The target here is a flavodoxin domain-containing protein from a Spirochaetaceae bacterium, and the binder is a 63-residue minibinder. All structures and rankings below come from a structure prediction model's view of the interface; nothing was measured in a lab.

Target sequence: MRVAVVFFAGAKRNKVRDLAQGVADSLERQGHAVTLIDGDQSRNTKLTVYDYLVLGTSVTSPFRGRIDSRIGEFLSQAGNLLGKKSFAFVVNAPFGAQRGLSRLMDFMEREGLFLRFSEILRSREEADQVVRRLKIDR

Starting design: MTLLEAFQLILSKTKDPLGKKVIKELIKMVKKGESDASIQYYFYSNGDVLTDEAAEIYQKARQ

A model of the two together, with the target as the first chain:
């Protein structure tokens, strides 16, 4: 499949990018054609050509689990995403990661994405393990 | 339909024993009054044992 892995790095730019790369690498090893996209630098990028979307970010507020609201704007400008299968992840944080993941999923659902899986990721090794148990081509 | 009704429908359509186990737990969580966010997290974190149809029913019930 053609897969887009879109990350929104914010204040934790290296960690989010690193885990997004780990997800992308694992999907490529499964034989998918993967494009890694920096959502903070890719305004007006269209995602309609991809068969599957992965969106990843980190919380901007560790206790309240806030995420960058520009993610919603990015998705609204990405074309018609209705029914497109998707996976959401958030980088692990001491507090608020689960709430942040819920907020990310809410953005994705508002844009009509067909969310199938979500995870809080801690390392590239965990990203690979999680992606290998997913059968995204189903 | 209510969230409880949606999970009961999903359970009736689920053949995989692991998927059944996940949906039975979700039904329990709804009956206990667990938060919408907790239920959402449990559902999607177990997406690997659930079907497209299950996710469609759940997502529609959340609207």
């Amino acid at each position: 499949m053609r897969v887009a892995v879109v990350f929104f790095a914010g204040a934790k730019r290296n960690k989010v990018r690193d885990l997004a790369q780990g997800v992308a690498d694992s999907l490529e090893r499964q034989g998918h054609a993967v494009t890694l996209i920096d959502g903070d630098q890719s305004r007006n990028t269209k995602l309609t050509v991809y068969d599957y979307l992965v969106l990843g970010t980190s919380v901007t507020s560790p206790f309240r689990g806030r995420i960058d609201s520009r993610i919603g704007e990015f998705l609204s400008q990405a074309g018609n995403l209705l029914g497109k299968k998707s996976f959401a992840f958030v980088v692990n944080a001491p507090f608020g990661a689960q709430r942040g993941l819920s907020r990310l999923m809410d953005f994705m659902e508002r844009e009509g994405l067909f969310l199938r899986f979500s995870e809080i990721l801690r390392s590239r090794e965990e990203a690979d393990q999680v992606v290998r148990r997913l059968k995204i081509d189903r | 339909m209510t969230l409880l009704e949606a999970f009961q429908l999903i359970l009736s359509k689920t053949k995989d024993p692991l998927g059944k186990k996940v949906i039975k737990e979700l039904i329990k969580m709804v009956k206990k009054g667990e938060s919408d966010a907790s239920i959402q997290y449990y559902f999607y974190s177990n997406g690997d044992v659930l079907t497209d149809e299950a996710a469609e029913i759940y997502q529609k019930a959340r609207q």

The starting design was predicted to sit with its third and fourth helices, plus the loop between them, against the target. On helix 3, binder Q40, Y41 and Y44 lay along the target helix that runs through Q98, L101, S102, M105, D106 and E109. Y44 also reached the target loop at L115 and R116. Further along, binder D48 paired with target R133, and D52 on helix 4 paired with target K85 and R116. Binder A55 and E56 rested on target F114, while R62 paired with D106 and E109. So the site offers an acidic patch, a basic patch and some greasy surface between them.

Each variant below is compared with the working design, meaning the best one so far.

### Variant 1: S45A + L50N + A55L

This variant ranked far lower than the working design, which stayed as it was. In the working design, S45 sat at the edge of target F117, S118 and E119, L50 gave a backbone H-bond to R116, and A55 lay against F114. The model found no dependable placement for the variant, so its new contacts can't be read. One possible reason is size: leucine is much bulkier than alanine, and A55 was already close against F114. The three edits were never separated.

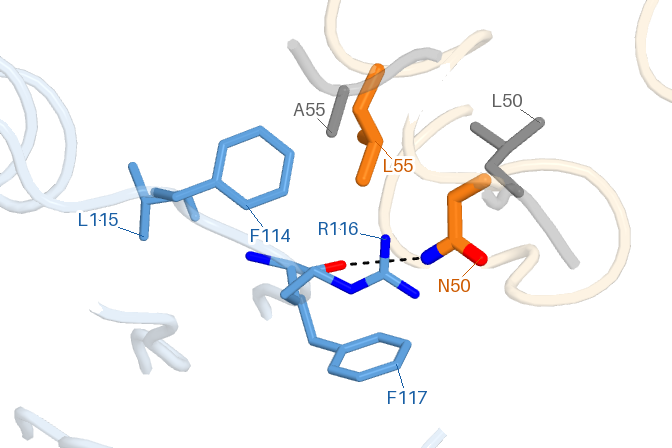
Close-up of A55L and L50N near target F114, L115, R116 and F117, with the old side chains in gray, the new ones in orange and the target's residues in blue. In every panel, a dashed line is a polar contact in that particular model; the discussion ignores those that don't recur across predictions.

### Variant 2: D48E + D52E + Q59N

Again the ranking came out far lower, and the working design was kept. Binder D48 had paired with target R133, D52 with K85 and R116, and Q59 had rested on E109. Both glutamates keep the negative charge but are longer by one carbon, and asparagine is shorter than glutamine. Perhaps the changed lengths upset a close fit, but the predicted pose was too uncertain to show it.

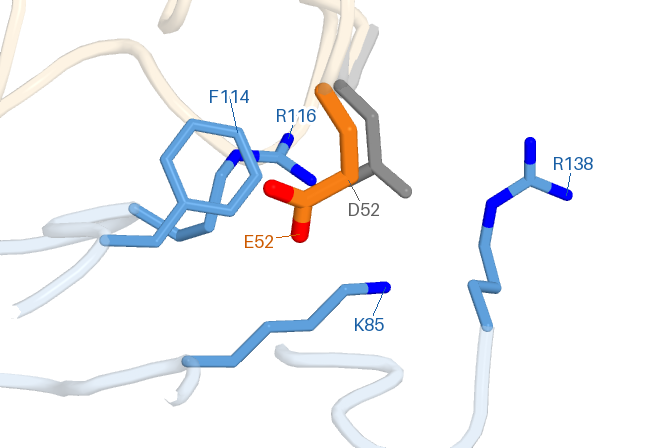
Close-up of D52E near target K85, F114, R116 and R138, with the variant laid onto the earlier design's pose.

### Variant 3: Y44Q + L50I + D52N

Far lower was the result here too, with nothing carried forward. Y44 had been a hub: its ring lay against target M105, L115 and R116, and it formed H-bonds with E109 and the backbone of S118. Glutamine is polar and has no ring, so it probably covers that greasy surface less well. L50I changed a residue whose listed contact was through its backbone, and D52N removed a negative charge facing K85 and R116. Without a trustworthy pose, the shares of the three edits stay unknown.

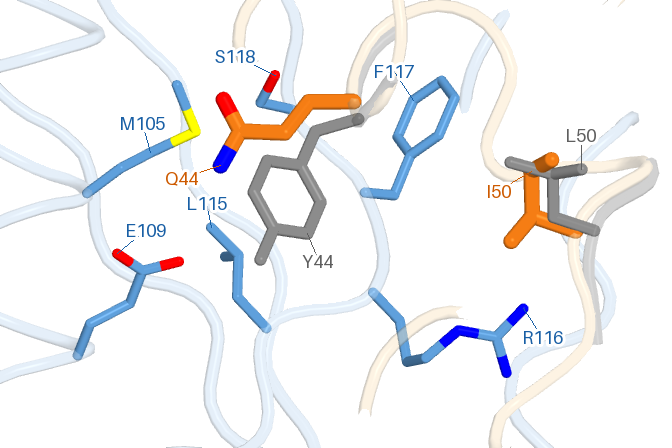
Close-up of Y44Q and L50I near target M105, E109, L115, R116, F117 and S118, with the variant laid onto the earlier design's pose.

### Variant 4: D52N + Q59K

The pair ranked far lower, so the working design didn't change. D52 had held target K85 and R116 through its charge and touched F114, while Q59 had sat against E109. Asparagine is neutral, but lysine beside an acidic E109 would look favorable on paper. The old contacts therefore don't settle why the model lost confidence in the pose.

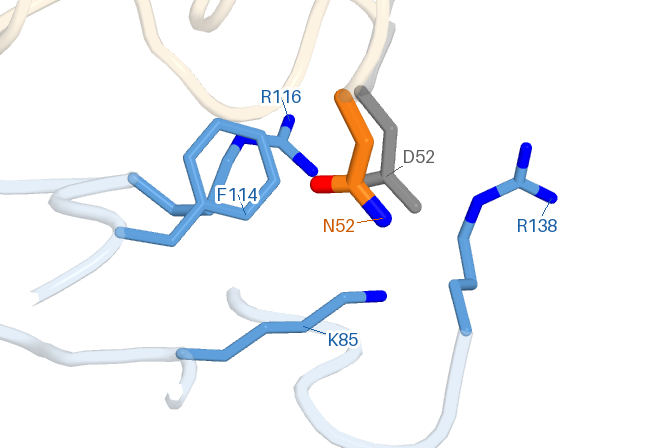
Close-up of D52N near target K85, F114, R116 and R138, with the variant laid onto the earlier design's pose.

### Variant 5: A37Y + Q40Y + D52Y

With three tyrosines added, the variant ranked far lower and was dropped. A37 had only grazed target Q98 and S102, Q40 had H-bonded to S102 and D106, and D52 had paired with K85 and R116. Three large rings in one step may simply have been too bulky for the close packing there. No reliable pose came back to test that.

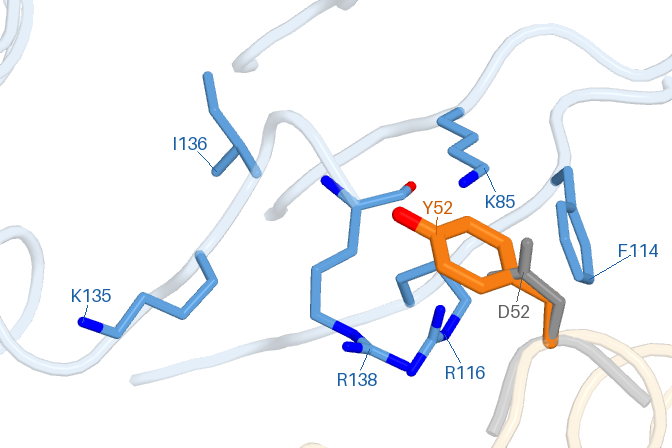
Close-up of D52Y near target K85, F114, R116, K135, I136 and R138, with the variant laid onto the earlier design's pose.

### Variant 6: T14E + Q40R

This one ranked far higher and became the new working design, so both edits were carried forward. T14 is in a binder loop with no steady target contact before or after. Q40 had H-bonded to target S102 and D106; R40 kept the S102 bond and the contact with M105, and formed salt bridges with D106 and E109. Y44 lost its H-bond to E109, and R62 lost its salt bridge with D106. A positive side chain probably suits this acidic stretch better than a neutral one, though T14E was not tested alone.

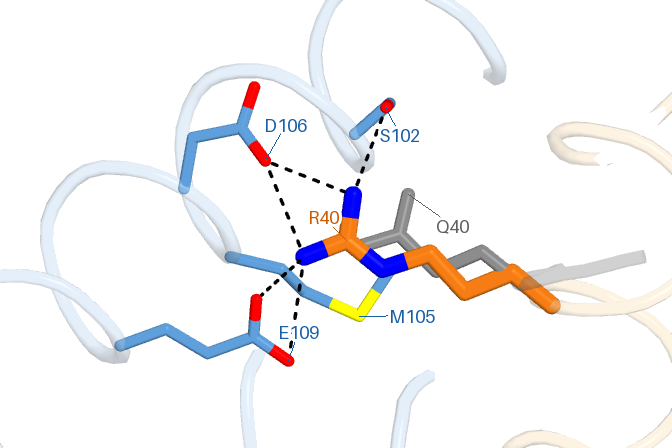
Close-up of Q40R near target S102, M105, D106 and E109.

### Variant 7: R40Q + E56M

Compared with the new working design, this variant ranked far lower and was set aside. Q40 still H-bonded to target S102 and touched M105, but both salt bridges, to D106 and E109, were gone. M56 stayed against F114 just as E56 had. Y44 regained its H-bond to E109, and Q59 picked up contacts with F114 and the backbone of L115. The lost charge pairing is the likeliest reason, with E56M as a possible contributor.

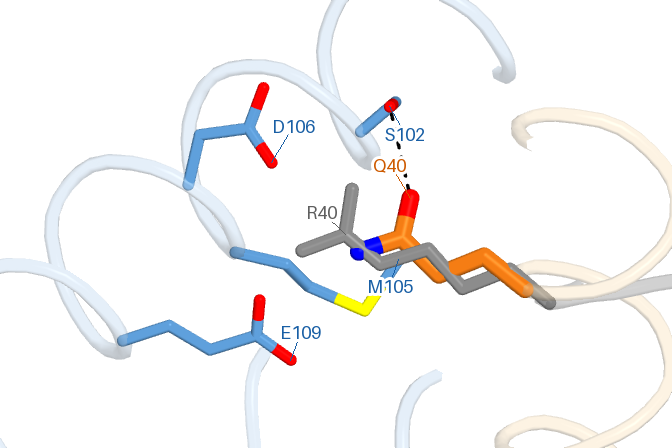
Close-up of R40Q near target S102, M105, D106 and E109.

### Variant 8: Y41P + D48E + R62E

The ranking fell far lower, and the working design stood. P41 kept only the contact with target Q98, where Y41 had also covered L101 and I120. E48 still paired with R133 but no longer lay against it. R62 had formed a salt bridge with E109; E62 put a negative charge near that same negative residue, which would be expected to repel. Any of the three could have done the damage.

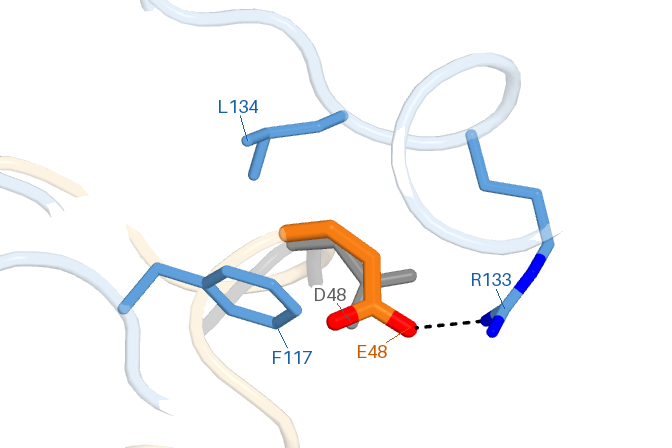
Close-up of D48E near target F117, R133 and L134.

### Variant 9: Y41F + D52S

Here the variant ranked lower, though not drastically, and was not kept. F41 held the same target neighbors as Y41: Q98, L101 and I120. S52 stayed near F114 and H-bonded to R116, but the salt bridges with K85 and R116 were lost, as was G47's backbone H-bond to R116. Serine is both smaller than aspartate and uncharged, which may leave it a weaker partner for this basic patch. Y41F can't be cleared on this evidence.

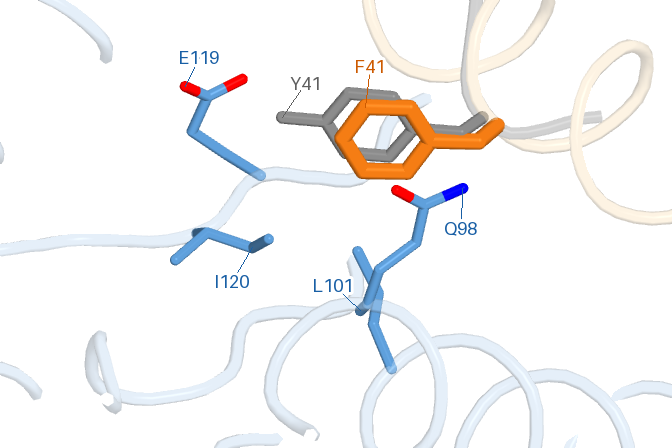
Close-up of Y41F near target Q98, L101, E119 and I120.

### Variant 10: R40A + Y41L + Q59L

It ranked far lower, leaving the working design in place. R40 had paired with target D106 and E109, Y41 had covered Q98, L101 and I120, and Q59 had only brushed L113 and F114. Alanine cannot replace arginine's charge, a plausible cause. The pose was too unsure to say more.

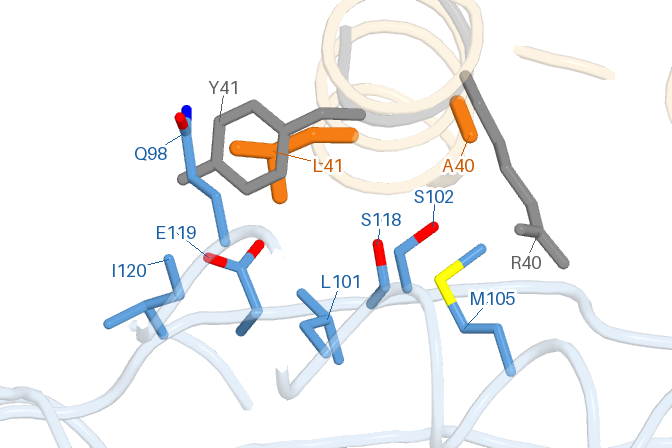
Close-up of Y41L and R40A near target Q98, L101, S102, M105, S118, E119 and I120.

### Variant 11: R40Q + D48A

Far lower once more, and neither edit was carried forward. Q40 H-bonded to target S102 and D106 but formed no salt bridge. A48 lost the pairing with R133 and made only slight contact with F117, R133 and L134. Y44 and Q59 gained H-bonds, to E109 and to the backbone of L115, without rescuing the ranking. Two charged partnerships went at once, which probably explains the drop but not how it divides.

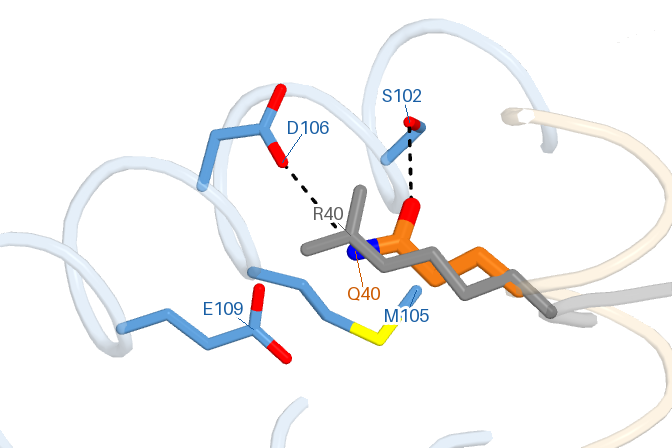
Close-up of R40Q near target S102, M105, D106 and E109.

### Variant 12: Y41L + Y44I + G47D

This variant ranked far lower, and the working design remained. Y41 had covered target Q98, L101 and I120; Y44 had lain against M105, L115, R116 and F117; G47 had given a backbone H-bond to R116. Leucine and isoleucine are greasy but lack an aromatic ring, so both flat surfaces were lost. That may be the reason, but G47D changed too, and no firm pose emerged.

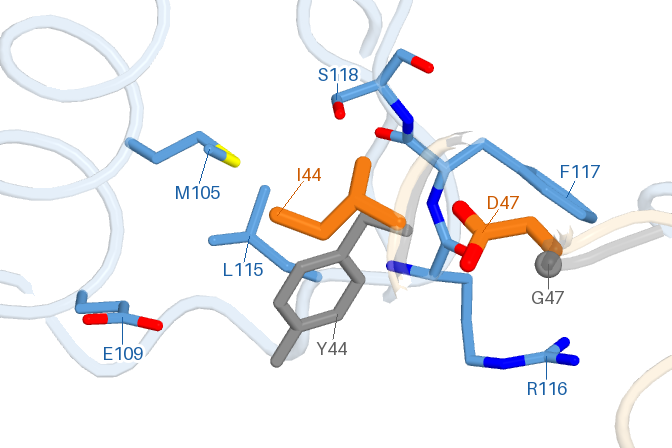
Close-up of Y44I and G47D near target M105, E109, L115, R116, F117 and S118, with the variant laid onto the earlier design's pose.

### Variant 13: L3A + Y41H + Y42A

The trio ranked higher and became the working design, with all three edits carried forward. H41 stayed against target Q98, L101 and I120 and added H-bonds to Q98 and E119. L3 and Y42 had no steady target contact, and neither did their alanines. Nearby, A37 now touched Q98, S45 gained a backbone H-bond to R133, and Q59 met E109, while R62 lost its salt bridge with E109. Histidine, aromatic and polar, plausibly suits this mixed surface, but the other two edits may have helped.

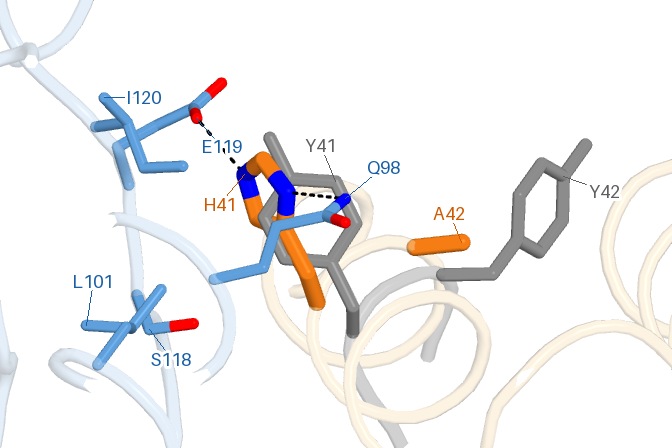
Close-up of Y41H and Y42A near target Q98, L101, S118, E119 and I120.

### Variant 14: D48A + V49N + Q59L

Against the updated working design, the variant ranked lower and was not adopted. A48 lost the salt bridge with target R133, though its backbone H-bonded to R138. V49 had no steady target contact, and N49 had none either. L59 lost the H-bonds Q59 had made to the backbone of L113 and L115, and H41 lost its H-bonds to Q98 and E119. R62 regained a salt bridge with E109. Losing the negative charge facing R133 is one likely factor among several.

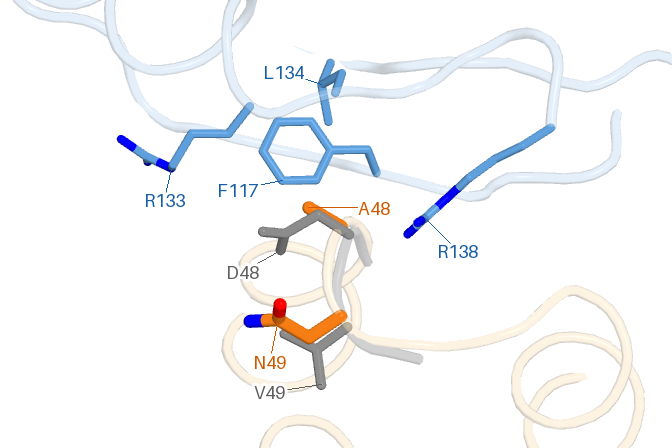
Close-up of D48A and V49N near target F117, R133, L134 and R138.

### Variant 15: D36E + A37V + D52N

This variant ranked about level with the working design, which was kept. N52 lost the salt bridges with target K85 and R116 but stayed near F114 and H-bonded to R116 and the backbone of R138. V37 kept Q98 and R99 and added S102. E36 had no steady contact, and S45 lost its backbone H-bond to R133. R62 gained salt bridges with D106 and E109, and such gains may have offset the losses.

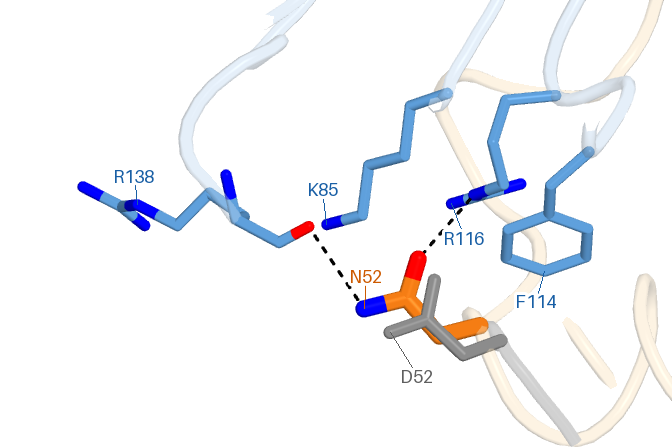
Close-up of D52N near target K85, F114, R116 and R138.

### Variant 16: R40Q + Y44F

Ranked far lower, this variant left the working design unchanged. F44 kept every listed contact of Y44, including the backbone H-bond with target S118. Q40 kept S102 and M105 but lost the salt bridges with D106 and E109, and H41 lost its H-bonds to Q98 and E119. The missing positive charge at 40 is the more visible change, though Y44F was never tried alone.

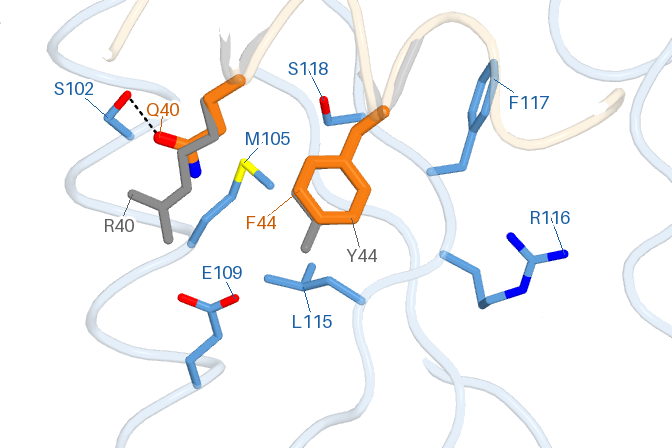
Close-up of Y44F and R40Q near target S102, M105, E109, L115, R116, F117 and S118.

### The final design

The best design overall was the one from variant 13: the starting sequence with L3A, T14E, Q40R, Y41H and Y42A. It ranked far higher than the start, with a confidently predicted interface.

Final design: MTALEAFQLILSKEKDPLGKKVIKELIKMVKKGESDASIRHAFYSNGDVLTDEAAEIYQKARQ

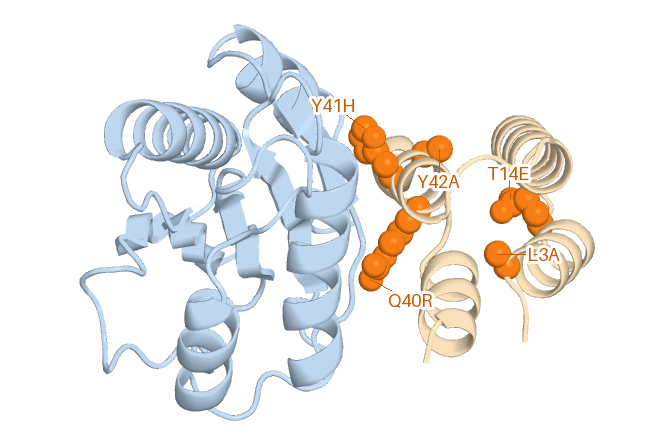
The whole final complex, with the target in pale blue, the binder in pale orange and the side chains that differ from the start as orange spheres.

### What this target wants from a binder

The predictions favor a long positive side chain at binder position 40, facing target D106 and E109. Every variant that removed R40 ranked far lower, though always alongside another edit. Position 41 seems to want an aromatic residue that can also H-bond: histidine sat in the best design, while proline and leucine appeared only in variants that ranked far lower. At 44, tyrosine is the safe choice for covering M105 and the L115 to F117 stretch, since no replacement appeared in a variant that held its rank.

Aspartate at 48 is favored opposite R133; both alanine and glutamate came with lower rankings. At 52, aspartate suits K85 and R116, but asparagine was tolerated in one later combination, so the charge isn't strictly required. Glutamine at 59, H-bonding to the loop backbone, also looks worth keeping. Small residues at 47 and 55 fit beside R116 and F114, though each was tested only once, in company.

What to avoid, on these predictions, is negative charge near E109, loss of the positive charge at 40, and several bulky changes at once.